Engineer: What surface of the target does the binder cover?

Analyst: A patch of helices and neighbouring loops in the C-terminal part of an anti-sigma factor antagonist from Cyanophyceae, whose sequence here may be just one domain. The binder is a nanobody. All the structures and binding effects we discuss are inferred by computation, not observed.

Engineer: The target sequence is MELLILTPATQESYGQPPTTITLPMTRLDSTQVTGFKQQYEAQVAGQACHLGIDLSRVEFLDSAGLGALVACHKHVRALGGQMGLIAPRNVILRLLQMTSLDKVLMVYASSEDFANNVGT

The starting nanobody is QVQLQESGGGLVQAGGSLRLSCAASGSISSIHSMDWDRQAPGKQRELVATITSGGSTEYADSVKGRFTISRDNAKNTVYLQMNSLKPEDTAVYYCNAVILLRGGRLRAYWGQGTQVTVSS

Numbering runs sequentially along each chain, with no antibody scheme. How do the two meet?

Analyst: On the helical side, binder S33 hydrogen-bonds to target N90, and binder D35 and D37 form salt bridges with target R94. Binder V98 and W110 lie against target L93 and Q97, respectively. CDR3 also runs along the target loop from M106 to A109 and reaches N117. Each mutant is compared with the incumbent, the best design so far.

Engineer: Take L106W, in CDR3. The leucine lies against target V107, Y108 and A109, and its backbone hydrogen-bonds to that of V107.

Analyst: The mutant ranks worse, and no reliable pose emerges. The indole may be too bulky to fit while the backbones stay paired.

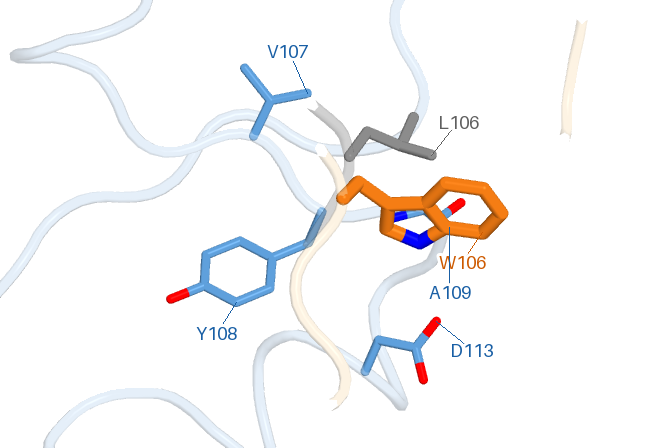
Binder L106W, overlaid on the earlier pose near target V107, Y108, A109 and D113, with the old side chain gray, the new one orange and target residues blue. Here and below, any dashes link polar atoms that lie close in one sampled model; the discussion ignores those that don't recur across predictions.

Engineer: What about L106P, replacing that same backbone-paired leucine?

Analyst: Computed binding goes down, and the binder's placement is uncertain. Proline has no amide hydrogen and restricts the backbone, either of which could disturb the pairing with target V107.

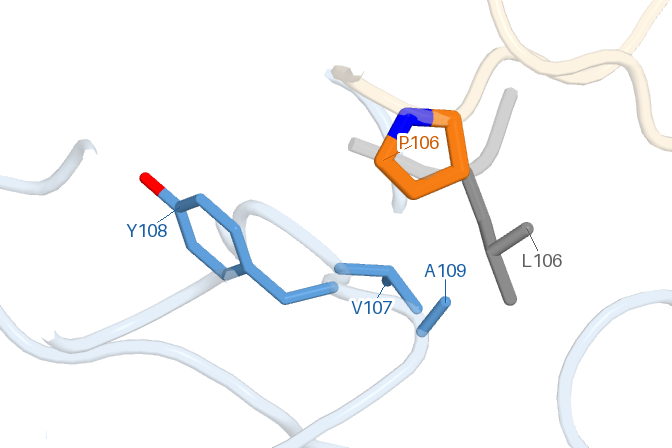
Binder L106P, overlaid on the earlier pose beside target V107, Y108 and A109.

Engineer: A108N changes a CDR3 alanine that only grazes target Q97.

Analyst: That is expected to hurt. Without a dependable pose I cannot assign new contacts, though asparagine's shape or polarity may suit this spot poorly.

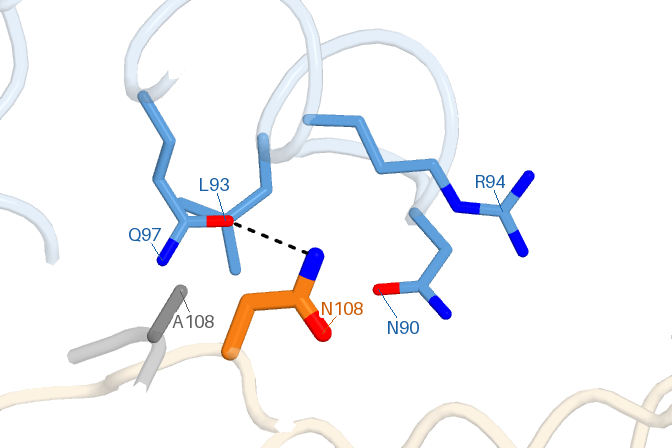
Binder A108N with target N90, L93, R94 and Q97.

Engineer: And H32L, in CDR1? The histidine has no consistent contact with the target.

Analyst: It scores below the incumbent, with no well-defined complex. The contacts do not explain this; the histidine might help shape CDR1.

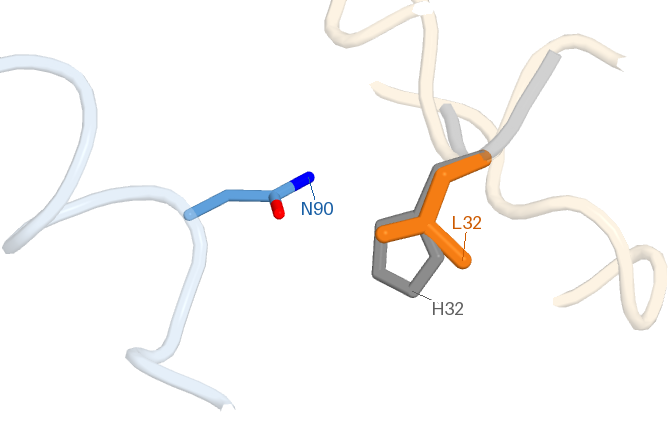
Binder H32L, overlaid on the earlier pose near target N90.

Engineer: R105W replaces a CDR3 arginine resting against target M106 and Y108.

Analyst: It is predicted to impair binding, and the docking is unresolved. A broad, rigid ring may be unable to settle where a flexible chain does.

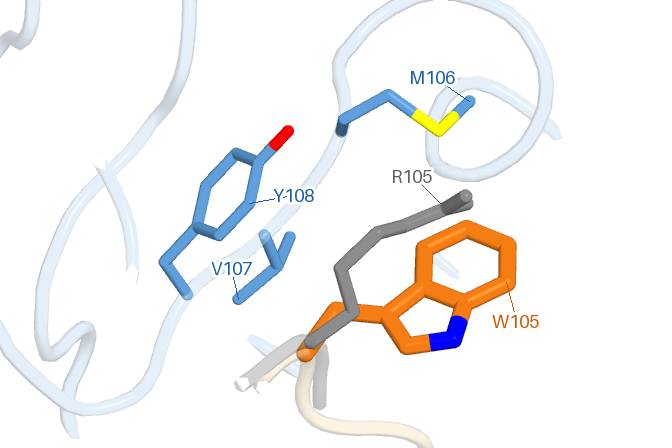
Binder R105W with target M106, V107 and Y108.

Engineer: How does N96A fare? This asparagine, at the base of CDR3, just brushes target R94.

Analyst: It ranks better, so N96A joins the incumbent. The alanine makes only slight contact with target N90, so direct contacts hardly account for the gain. A smaller side chain may leave more room near target R94.

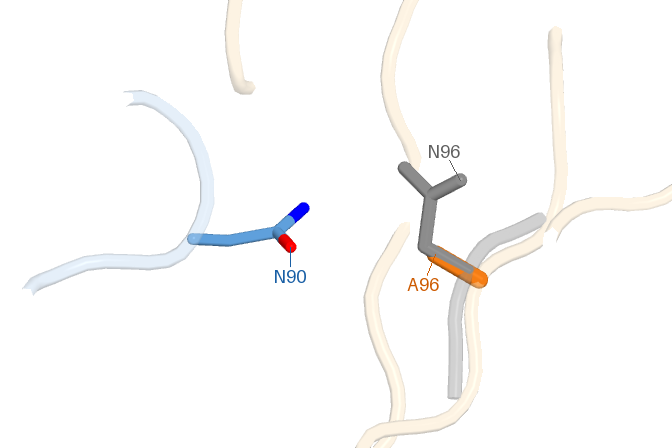
Binder N96A near target N90, with the old binder overlaid on the new pose.

Engineer: G104I alters a CDR3 glycine whose backbone hydrogen-bonds to the backbone of target A109.

Analyst: Computed binding goes down sharply, and no trustworthy pose remains. Glycine permits tight turns and close approaches, which a branched isoleucine probably obstructs.

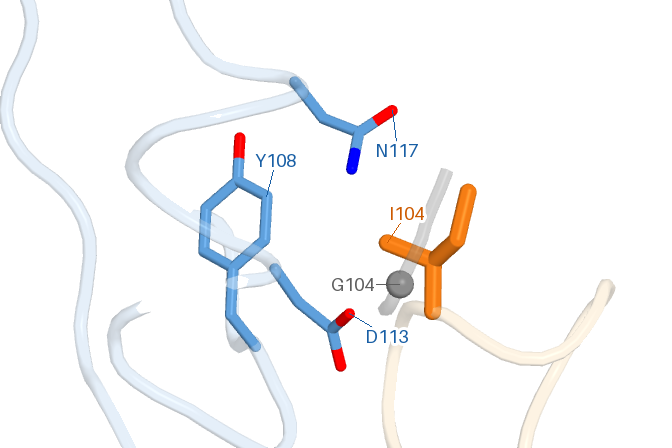
Binder G104I with target Y108, D113 and N117.

Engineer: Consider A108T. In the incumbent, the alanine touches target L93, and its backbone hydrogen-bonds to target Q97.

Analyst: This is predicted to improve binding, and it is kept alongside N96A. The threonine hydrogen-bonds to Q97, while binder D37 gains contact with target R94 and binder L47 with target N90 and V91. A compact polar side chain may seat the framework more closely. The asparagine was tried before N96A, so the comparison is imperfect, but polarity alone seems insufficient.

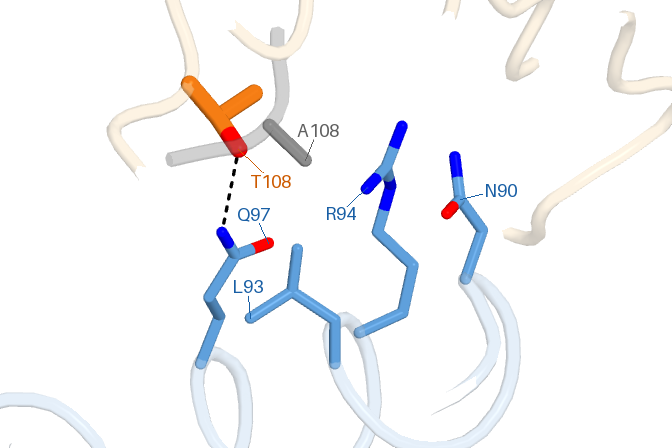
Binder A108T with target N90, L93, R94 and Q97.

Engineer: What does L100V do? This CDR3 leucine skims target A109 and D113.

Analyst: It scores above the incumbent and is carried forward with N96A and A108T. The valine nestles against A109, and binder Q44 now reaches target M98. Branching close to the backbone may fit the small alanine surface better, or steady the loop.

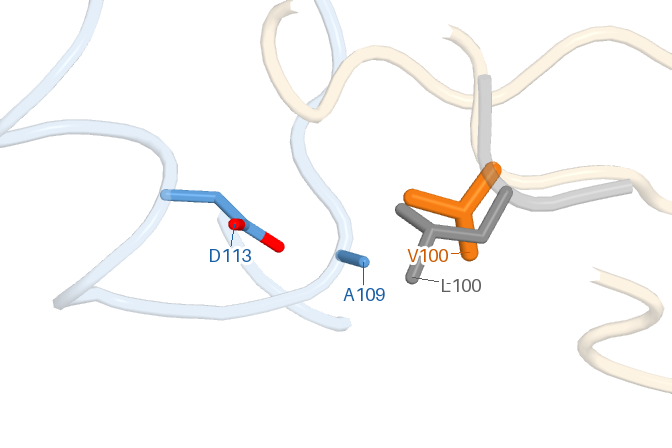
Binder L100V with target A109 and D113.

Engineer: D35H is in CDR1. The aspartate hydrogen-bonds to target N90 and lies against target R94, forming a salt bridge.

Analyst: The mutant ranks far worse. Histidine keeps none of those interactions and only grazes target Q97. Binder T108 gains packing against Q97, but binder S33 and L47 lose their contacts with N90, and Q44 leaves target M98. Replacing the negative charge with a larger ring probably unseats this side of the interface.

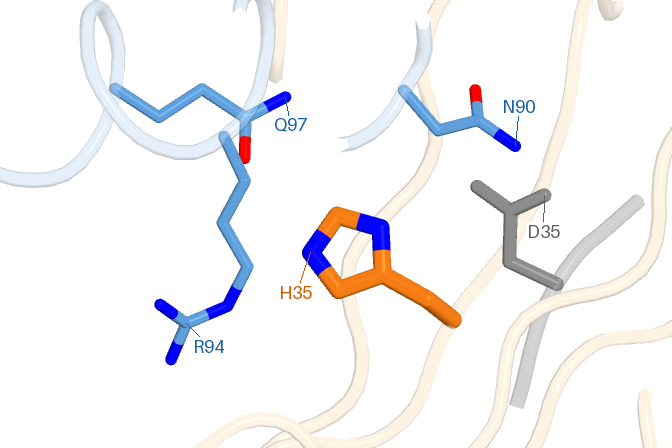
Binder D35H with target N90, R94 and Q97.

Engineer: And T108F, where the threonine hydrogen-bonds to target Q97?

Analyst: That is expected to hurt badly. The ring lies against target R94 and Q97, and binder W110 gains a hydrogen bond to Q97. However, binder D37 loses its packing against R94, L47 its contact with target N90, and Q44 its contact with target M98. The bulk seems to wedge the framework away, so a new local contact can come at a net cost.

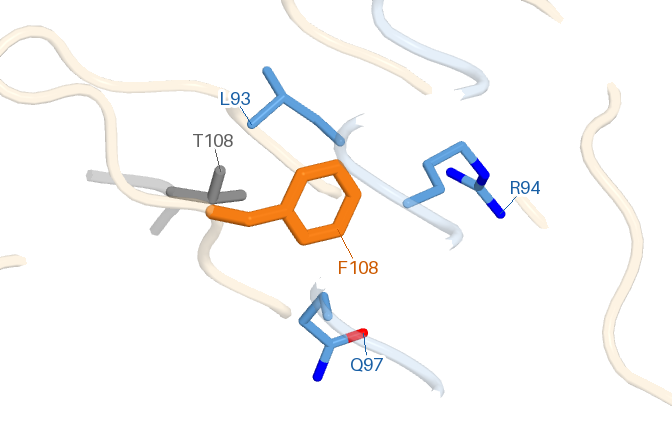
Binder T108F with target L93, R94 and Q97.

Engineer: E58N removes a CDR2 glutamate that forms a salt bridge with target R89.

Analyst: Computed binding is essentially unchanged, and the incumbent stays. The asparagine finds no lasting partner. The bridge apparently adds little, perhaps because water competes well for those charges.

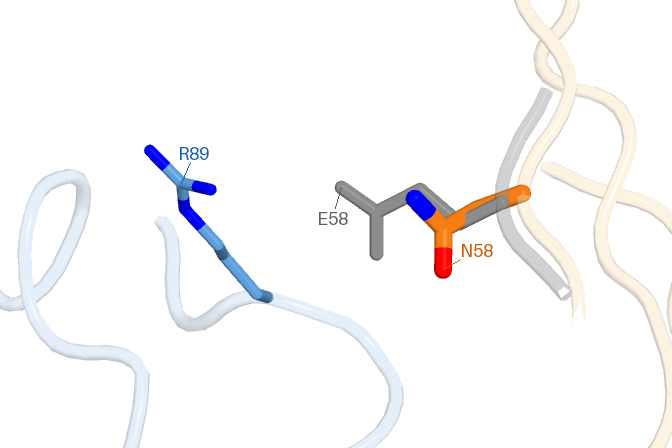
Binder E58N with target R89.

Engineer: Now R105I, at the arginine lying along target M106 and Y108.

Analyst: It ranks about level, so it is not adopted. Isoleucine keeps both contacts, although binder Q44 loses target M98. This suggests that arginine contributes through its hydrocarbon stretch more than its charge, and that a nonpolar replacement can serve if it is less bulky than tryptophan.

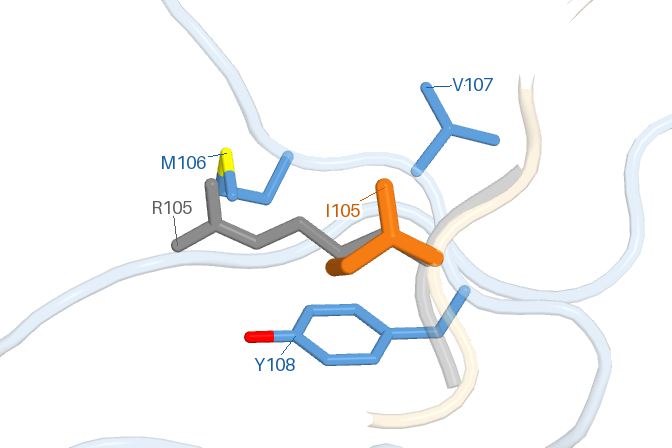
Binder R105I with target M106, V107 and Y108.

Engineer: What happens with L106G? The leucine still pairs with the backbone of target V107 and covers V107 to A109.

Analyst: It scores far below the incumbent, and the model cannot place it with any certainty. Glycine removes the packing and loosens the chain. Taken with tryptophan and proline, this suggests the position needs both a well-sized side chain and a backbone able to pair.

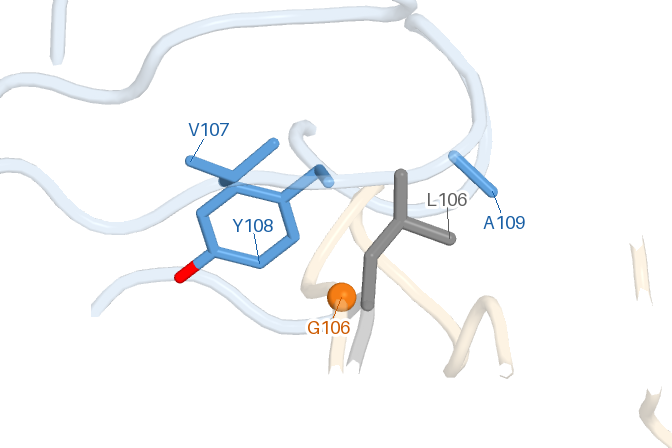
Binder L106G, overlaid on the earlier pose beside target V107, Y108 and A109.

Engineer: A96M lengthens an alanine that, in the incumbent, has only a glancing contact with target R94.

Analyst: It is predicted to impair binding severely, leaving no credible pose. Since alanine also ranks above asparagine, space here is probably tight. A residue with little contact can still matter for the room it leaves.

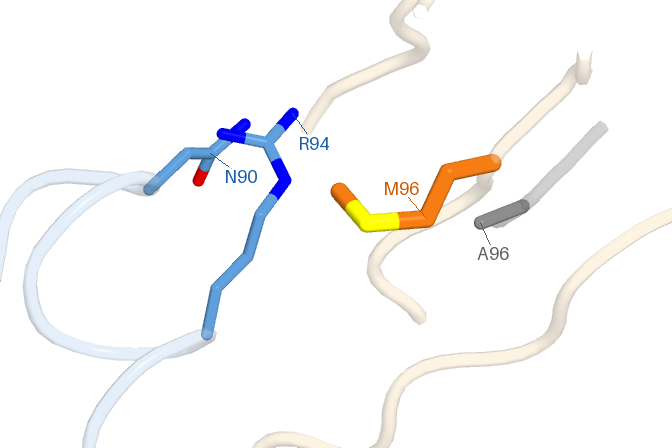
Binder A96M with target N90 and R94.

Engineer: How about V98S, at the CDR3 valine that sits against target L93?

Analyst: Computed binding goes down. Serine scarcely reaches L93, and the contact between binder Q44 and target M98 disappears. A small polar group is probably a poor cover for the hydrophobic leucine.

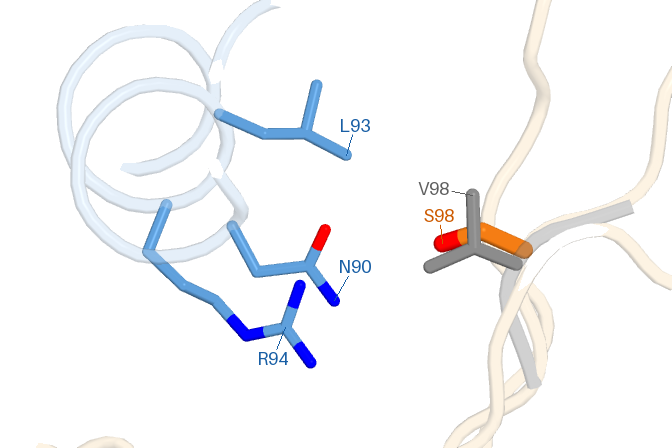
Binder V98S with target N90, L93 and R94.

Engineer: V100I adds a carbon to the valine resting on target A109.

Analyst: There is no appreciable change in rank, and valine stays. Isoleucine still meets A109, though binder Q44 loses target M98 and binder L106 loses target Y108. Valine and isoleucine both branch next to the backbone and leucine does not, so that shape may matter more than size.

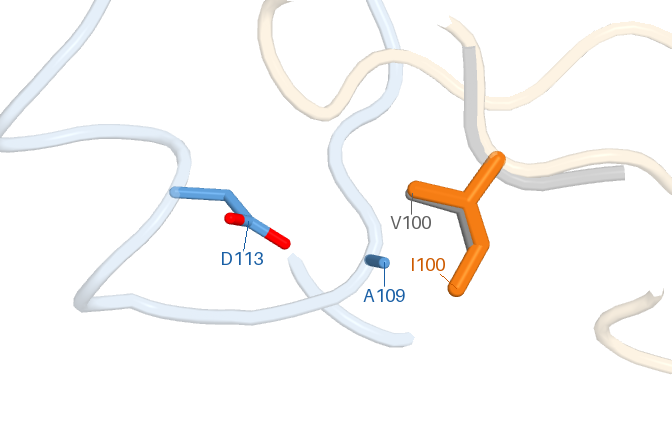
Binder V100I with target A109 and D113.

Engineer: And R105G, removing the side chain that contacts target M106 and Y108?

Analyst: The mutant ranks worse. Glycine makes only faint contact with target M106, V107 and Y108. Binder V100 leaves target A109, and the backbone hydrogen bonds from binder G103 to target N117 and from binder G104 to target A109 vanish. A side chain here, whether arginine or isoleucine, probably holds the CDR3 tip in place.

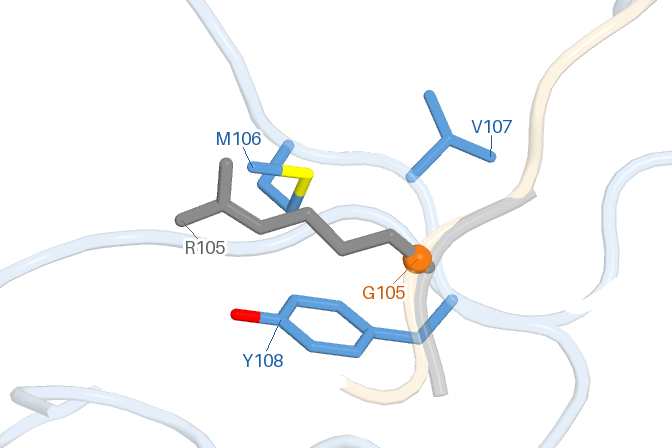
Binder R105G with target M106, V107 and Y108.

Engineer: Which design comes out best overall?

Analyst: The one carrying N96A, L100V and A108T. It ranks far better than the start, and its interface is predicted with confidence. Its sequence is QVQLQESGGGLVQAGGSLRLSCAASGSISSIHSMDWDRQAPGKQRELVATITSGGSTEYADSVKGRFTISRDNAKNTVYLQMNSLKPEDTAVYYCAAVIVLRGGRLRTYWGQGTQVTVSS

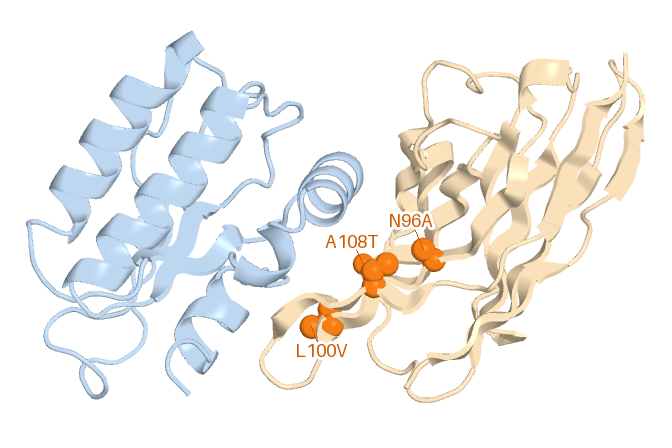
The whole final complex, with the target pale blue, the binder pale orange and side chains that differ from the start as orange spheres.

Engineer: So what does this target want from a binder?

Analyst: On the helical side, the predictions favor aspartate at binder position 35, engaging target N90 and R94. In the model, binder D37 also pairs with R94, while S33 and T50 hydrogen-bond to N90 and L47 lies alongside, though those positions are not varied here. The predictions also favor a small alanine at binder 96, a hydrophobic valine at 98 against target L93, and a compact threonine at 108 bonding to target Q97.

Along the target loop, they favor a CDR3 that pairs backbone to backbone with V107 and A109. That means glycine at binder 104, leucine at 106, valine or isoleucine at 100, and arginine or isoleucine at 105 to cover target M106 and Y108. The salt bridge from binder E58 to target R89 looks dispensable.

They weigh against histidine at binder 35, leucine at 32, serine at 98, asparagine at 108, proline at 106, and glycine at 105 or 106. The recurring predicted hazard is excess bulk in CDR3, at binder positions 96, 104, 105, 106 and 108.